Two neighbouring glutamates on a helix pose an awkward chemical problem. Their carboxylates are comfortable in water, so a binder that covers them must offer polar partners in exchange, while also fitting the greasy side chains and positive charges nearby. This is the surface a nanobody meets here on thiamine diphosphokinase from Lactobacillaceae.

Target sequence: MKRVNLLAGGPIEQWAPELQKPTQITGQWVTADRGTWRLLQKGIVPTVAVGDFDSLTPAERQQVQEQVGDIRAVQAEKDETDTQLALSIALEELAADQVVIYGATGGRLDHFLANLFMPLEERFKPFLNRLEMRDSQNTIRFYLPGDYQIAKEVDKKYLAFIPLTPTTDLNLIDEKYPLHHFDTEVPISWASNEFIGATGRFNFKTGIVAVIQSTD

Starting nanobody: QVQLVESGGGLVQAGGSLRLSCAASGRTSSLRAMGWFRQAQGKEREFVATIFMLSRMSYYTNSVKGRFTISRDDATNTVYLQMNSLKPEDTAIYYCAAITIESRGDYYDPDSYAYWGQGTQVTVSS

Backbone model:
Amino acid sequence: MKRVNLLAGGPIEQWAPELQKPTQITGQWVTADRGTWRLLQKGIVPTVAVGDFDSLTPAERQQVQEQVGDIRAVQAEKDETDTQLALSIALEELAADQVVIYGATGGRLDHFLANLFMPLEERFKPFLNRLEMRDSQNTIRFYLPGDYQIAKEVDKKYLAFIPLTPTTDLNLIDEKYPLHHFDTEVPISWASNEFIGATGRFNFKTGIVAVIQSTD
Amino acid sequence: QVQLVESGGGLVQAGGSLRLSCAASGRTSSLRAMGWFRQAQGKEREFVATIFMLSRMSYYTNSVKGRFTISRDDATNTVYLQMNSLKPEDTAIYYCAAITIESRGDYYDPDSYAYWGQGTQVTVSS
């Protein structure tokens, strides 16, 4: 199982708790935008850094260029973000089985929505089950049609099921608030559900569903 | 199942140019990279160039950097190798190859490639 961690540019205040000591997190690092500088300040040199680093001071940019051996920039004519390029590198060049994305939430909502919708892009869809987003309160995973059993995270009280696309036959089988044969043409958040035990089972026939485990 | 078909090989004078094409068909959404290897007579197959499907980043063996360019046409699932400033040492059979999204192998390792074309001969005369 090859894990790659992606640190994007979202605010530090929303970082998952494990980012207090990121040297204890297994796997390689790919960074985007301001995430590069922030990871360096934690004593970790990313395997690949993506960005032109316009938001850094000249001294900060010089230090990035001196310390990071592999720096990539999005081509000016391409319509993609640094985070999208970083994700592509993690999945393809580093051959990640799992990409854990940090720094994708907080701050501007349009940035968060862009990150949330990345797994829906046709180019990323074959890899969607490898993606996980984490922040201070949330773990987000993405599912294609199927039948799943998911494990409760110790520190997460709440469970949400969110059809992101038209979805048919969504069933929440052994959660606190069950759901049977639900269809929707629009996104909807079945929020504030809970695990009854250590695991929860759900299935659906068509669509893409995000599952969020969260805490206050 | 993916099928790869090369074209564009031939005879060219030193200093000339050729453009190789590799058309991919079948389950091409299962590919993470496509590239080129070559095998000169009496030698082992060697890596030439690879392009990744999502990032579009390309990588080259040192002997071809600055002379060869790999590119991809998304609409036709075709990868090209533009070969400029050709030298007699570039004479070889050129093979198109592809890495699947399930493979963990590195792009320079031929064992990472699950699909191979039939090869096309490139001959560079002095």

Numbering runs sequentially along each chain, without an antibody scheme. All structures and outcomes here come from computer prediction, and none is measured.

At the start, the binder's CDR2 lies against the target's helical pair E92 and E93. CDR1 also reaches E92, while CDR3 meets the target's F127, R130 and D97. Each trial edits the reference, meaning the best design so far.

## Trial 1: F52I

The binder's F52, in CDR2, rests against both target glutamates, E92 and E93. F52I versus the reference: predicted binding is far weaker.

The variant has no reliably modelled pose, so its contacts cannot be read. Isoleucine is still hydrophobic, which suggests that the ring's broad, flat shape matters, either for covering the glutamates or for supporting the loop.

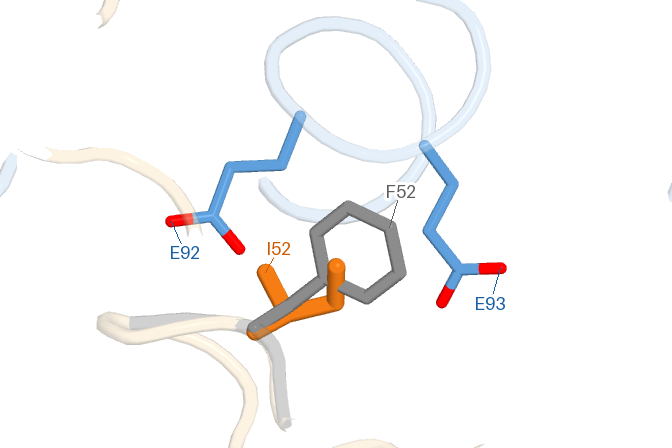
F52I laid onto the earlier design's pose beside target E92 and E93, with the old side chain gray, the new one orange and target residues blue. These views use one predicted model apiece and draw its polar contacts as dashes; the text follows the consensus of the predictions, so the two can differ.

## Trial 2: S55A

In CDR2, S55 hydrogen bonds to target E93 and, through its backbone, to E92. Should the binder carry S55A, its affinity is expected to rise.

Alanine keeps the backbone bond and gives up the one to E93, nestling instead against the target's S88, I89 and E93. A small methyl group probably suits this partly greasy helix face better than a hydroxyl does. Elsewhere, binder I101 gains target P126, while binder L54 loses S88 and F127. S55A joins the reference.

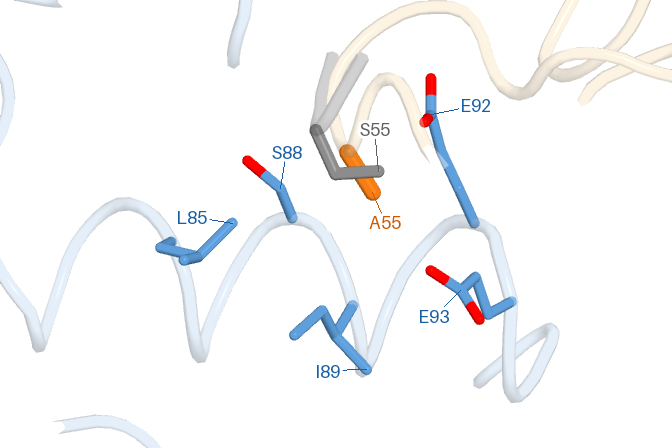
S55A with target L85, S88, I89, E92 and E93.

## Trial 3: R56Y

The binder's R56, also in CDR2, sits close to a like charge, K78 in a target loop. Once R56Y is introduced, the modelled interaction weakens sharply.

Tyrosine removes the charge pairing and leans on K78, but binder A55 loses its packing against S88, I89 and E93. The ring may shift the loop, costing more than any relief from repulsion is worth. The reference keeps R56.

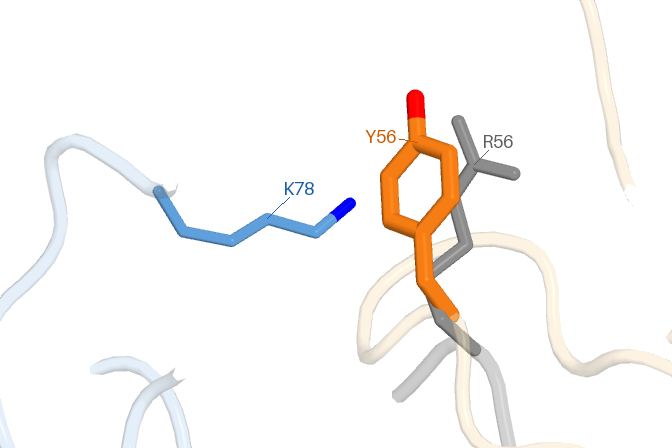
R56Y with target K78.

## Trial 4: A55I

Binder A55 fits against target S88, I89 and E93, with its backbone bonded to E92. When introduced into this binder, A55I severely impairs predicted binding.

No dependable pose emerges. A likely explanation is that the space against the helix takes a methyl group but has no room for a large, branched side chain.

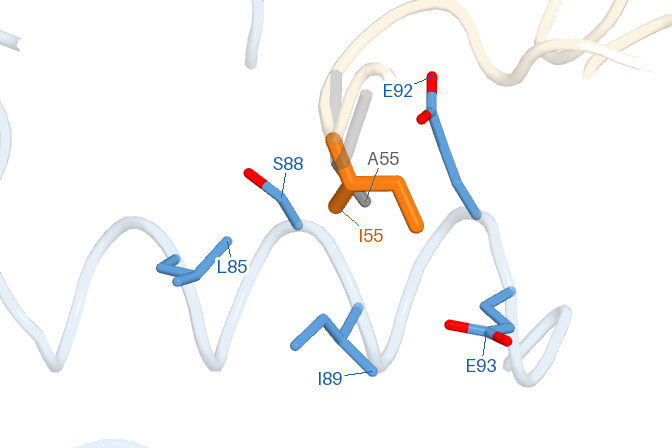
A55I with target L85, S88, I89, E92 and E93.

## Trial 5: A55T

Threonine now replaces the same alanine, which touches target S88, I89 and E93 and makes a backbone bond to E92. Against the reference, A55T is computed to bind more weakly.

T55 keeps all those contacts and adds a hydrogen bond to E93, so the contacts alone do not explain the loss. Perhaps the branch crowds the helix, or the hydroxyl is costly to take out of water. Alanine stays.

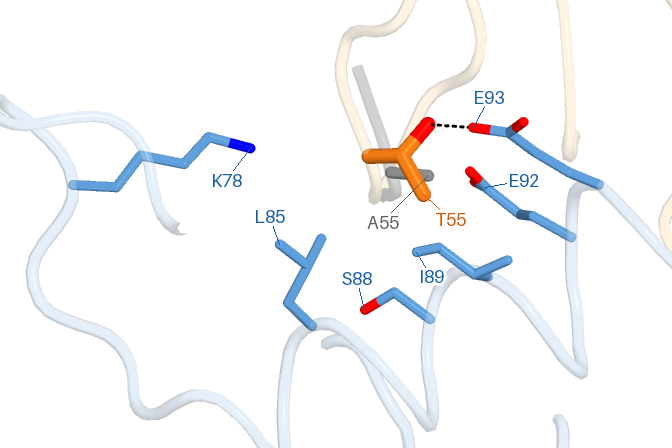
A55T with target K78, L85, S88, I89, E92 and E93.

## Trial 6: T100S

The binder's T100, in CDR3, makes no consistent contact with the target. With T100S in place, affinity is predicted to rise.

Serine makes no consistent contact either, but binder R104 now touches target A95. Removing a methyl group may let CDR3 settle differently, though that indirect route is only an inference. T100S is carried forward alongside S55A.

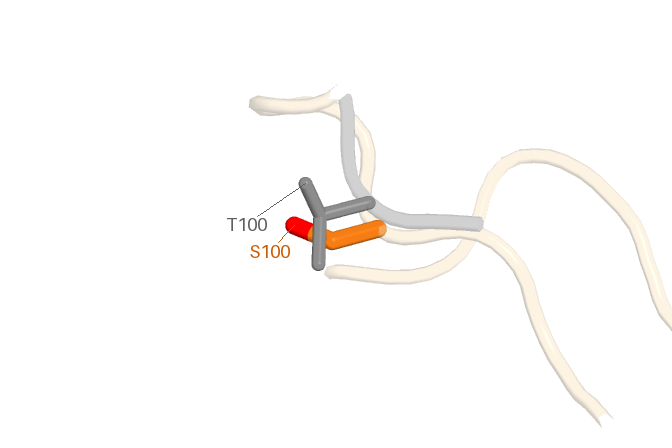
T100S, with no target residue near enough to be drawn.

## Trial 7: Y59R

Y59, in the binder's CDR2, lies against target E93 and hydrogen bonds to it. Once Y59R is made, the predicted interaction becomes much weaker.

Arginine forms a salt bridge with E93, but it also brings positive charge close to the target's R72, on a strand. Binder A55 loses touch with I89 and E93 as well. The salt bridge apparently cannot repay the repulsion and the lost packing.

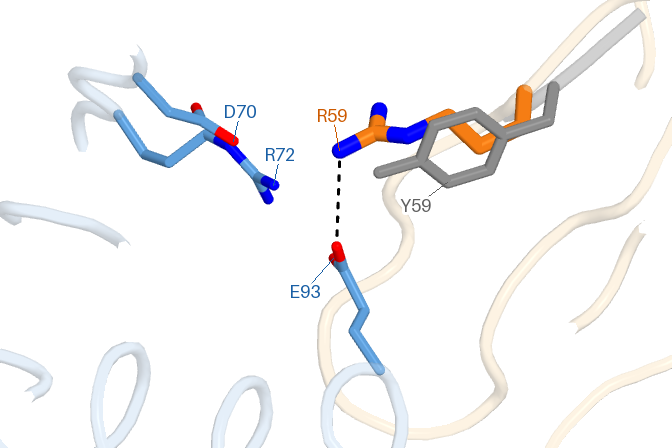
Y59R with target D70, R72 and E93.

## Trial 8: Y59F

Y59F removes only the hydroxyl from the tyrosine that packs against and bonds to target E93. In this binder, the edit greatly impairs modelled binding.

The ring still touches E93, but the hydrogen bond is gone, and binder A55 also loses its contact with that glutamate. This points to the hydroxyl as important: covering a carboxylate without giving it a donor is probably expensive. Tyrosine remains.

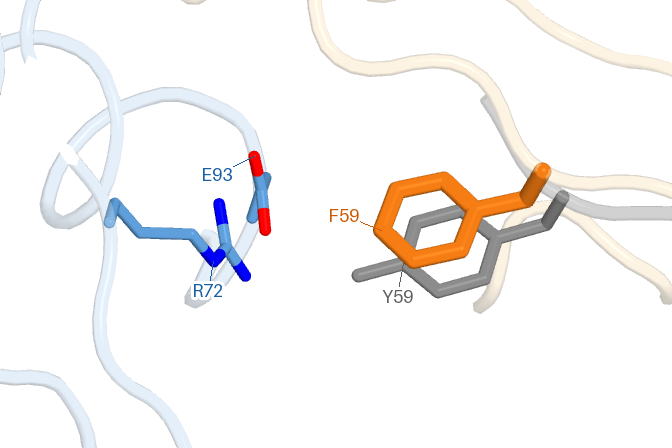
Y59F with target R72 and E93.

## Trial 9: R32S

From CDR1, the binder's R32 lies along target E92 and hydrogen bonds to its backbone. Compared with the reference, R32S gives far weaker predicted binding.

The complex no longer has a trustworthy pose. Serine is presumably too short to reach that backbone, and the edit also takes away a positive charge beside an acidic patch.

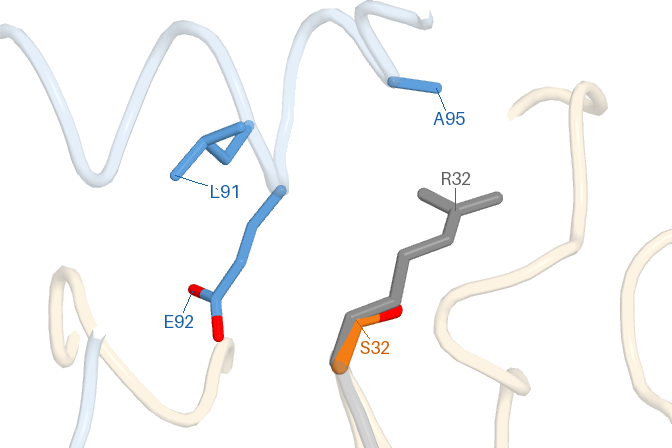
R32S with target L91, E92 and A95.

## Trial 10: M57S

M57, in the binder's CDR2, rests against target R72 and E93. Should the binder carry M57S, its computed affinity goes up.

Serine trades that packing for a hydrogen bond to E93. Between two charged target residues, a small polar group seems to fit better than a long hydrophobic one. M57S enters the reference, joining S55A and T100S.

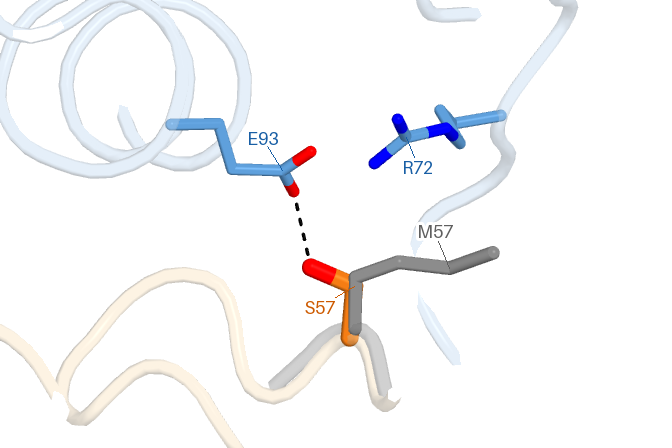
M57S with target R72 and E93.

## Trial 11: S57F

Binder S57 has one contact, its hydrogen bond to target E93. Once S57F is introduced, the interaction is predicted to weaken.

Phenylalanine reaches the target's R72, L85 and I89, but the hydrogen bond disappears and binder A55 stops touching E93. As with methionine, hydrophobic bulk here appears to be worth less than a polar partner for the glutamate. Serine is retained.

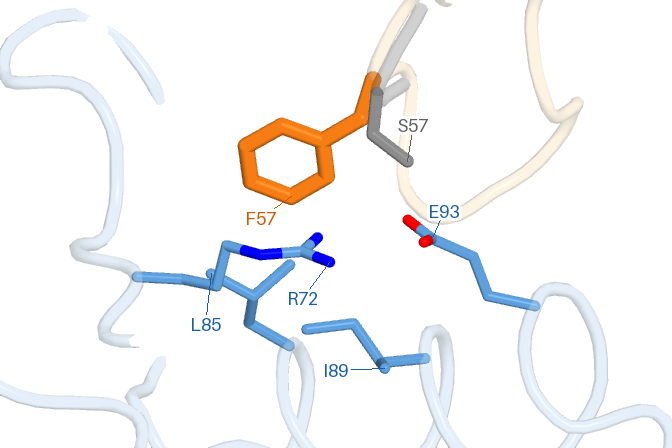
S57F with target R72, L85, I89 and E93.

## Trial 12: A55T

A55T returns, now with S57 and S100 in the binder; the alanine still touches target S88, I89 and E93 and bonds to E92 through its backbone. In this setting, the edit impairs predicted binding.

Threonine again keeps those contacts and bonds to E93, and binder S57 even gains a hydrogen bond to target R72. The contacts still offer no explanation, but the same result in two backgrounds supports a preference for a small, nonpolar side chain at 55.

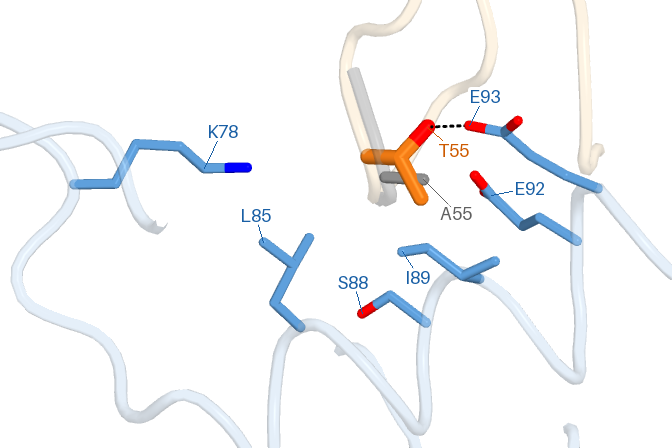
A55T in the updated reference, with target K78, L85, S88, I89, E92 and E93.

## Trial 13: S29I

The binder's S29, in CDR1, only grazes target P126. S29I versus the reference: about equivalent in predicted binding.

Isoleucine brushes E122 and P126 without settling against either. The position seems too peripheral for added hydrophobic surface to pay off, and the reference is unchanged.

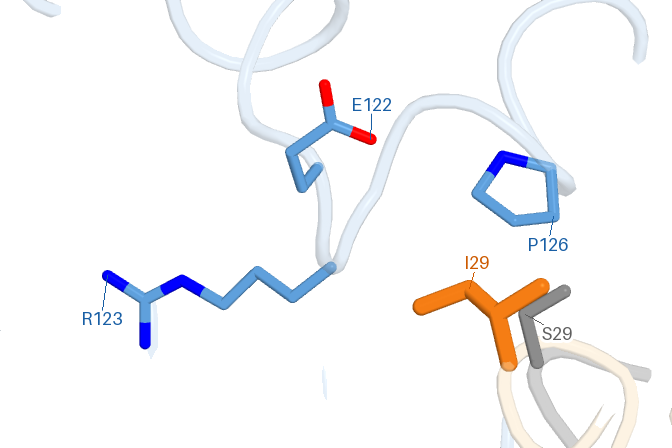
S29I with target E122, R123 and P126.

## Trial 14: Y59L

In the current reference, binder Y59 packs against target E93 and hydrogen bonds to both E93 and R72. Should the binder carry Y59L, its affinity is expected to fall.

Leucine makes no lasting contact with the target. Taken with the arginine and phenylalanine variants, this suggests that the site wants tyrosine's particular combination of ring, reach and uncharged hydroxyl.

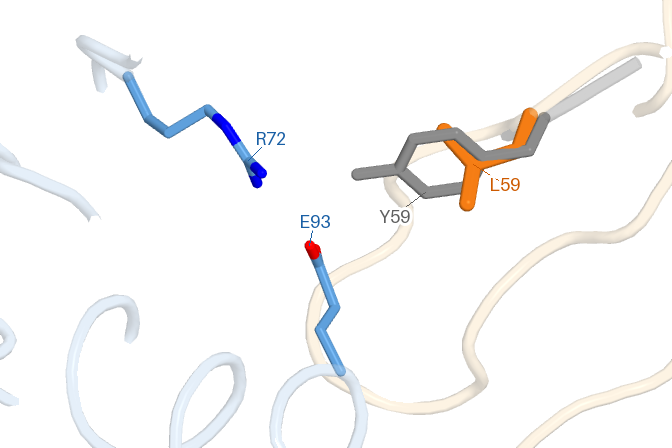
Y59L with target R72 and E93.

## Trial 15: S29R

S29R puts a long, charged side chain where the binder's serine lightly brushes target P126. Once it is introduced, the modelled interaction persists essentially unaltered.

Arginine skims E122, R123 and P126 but forms no stable salt bridge. Neither charge nor grease makes a clear difference at this edge of the interface, so S29 stays.

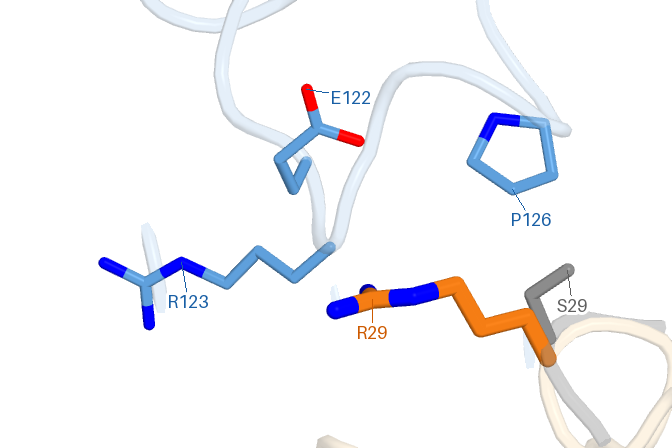
S29R with target E122, R123 and P126.

## Trial 16: R104Q

In CDR3, binder R104 packs against target D97 and forms a salt bridge with it, while lying near the positive R130. When introduced into this binder, R104Q has no appreciable effect on predicted binding.

Glutamine hydrogen bonds to D97 and touches A95. Losing the salt bridge may be offset by these contacts and by relief from the repulsion with R130. The edit is not carried forward.

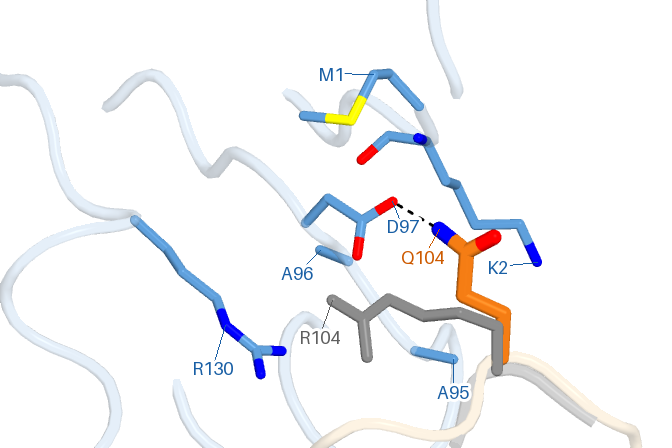
R104Q with target residues including A95, D97 and R130.

## Trial 17: M53L

The binder's M53, in CDR2, engages target E92 through a backbone hydrogen bond. Set against the reference, M53L is computed to bind about equally well.

Leucine keeps the same bond, which fits a position that contributes mainly through its backbone. The reference retains methionine.

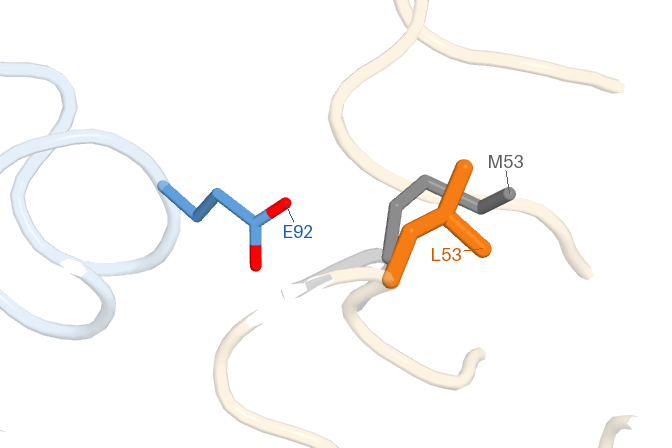
M53L with target E92.

## What this target wants

The best design carries S55A+M57S+T100S. It has a confidently modelled interface and is predicted to bind far better than the starting nanobody.

Its sequence: QVQLVESGGGLVQAGGSLRLSCAASGRTSSLRAMGWFRQAQGKEREFVATIFMLARSSYYTNSVKGRFTISRDDATNTVYLQMNSLKPEDTAIYYCAAISIESRGDYYDPDSYAYWGQGTQVTVSS

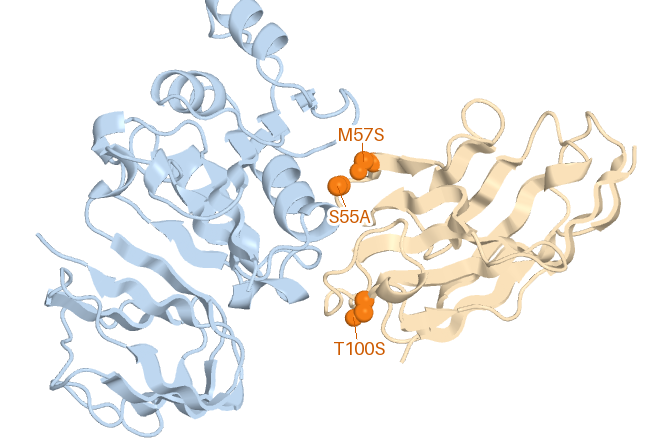
The whole final complex, with the target pale blue, the binder pale orange and the side chains that differ from the start as orange spheres.

The predictions favor a binder built around the target's E92 and E93. E92 takes hydrogen bonds from the backbone of binder residues 53 to 55, while its own backbone bonds to the long side chain of R32. E93 is best served by neutral hydroxyls from S57 and Y59, with the tyrosine also bonding to target R72. F52 lays an aromatic ring across both glutamates, and alanine is the preferred fit at 55, against target S88 and I89.

Around that core, the models favor keeping R56 over tyrosine despite the nearby target K78, and prefer serine to threonine at 100. Binder L54 and I101 meet the target's F124 and F127 respectively, though neither was edited. Positions 29, 53 and 104 tolerate the replacements tried.

The predictions argue against branched side chains at 55, hydrophobic bulk at 57, shortening R32, and giving up either the ring at 52 or the tyrosine at 59. They also warn against trusting a contact just because it looks attractive: a new salt bridge or hydrogen bond to E93 can come with weaker predicted binding, while all three retained edits make a side chain smaller.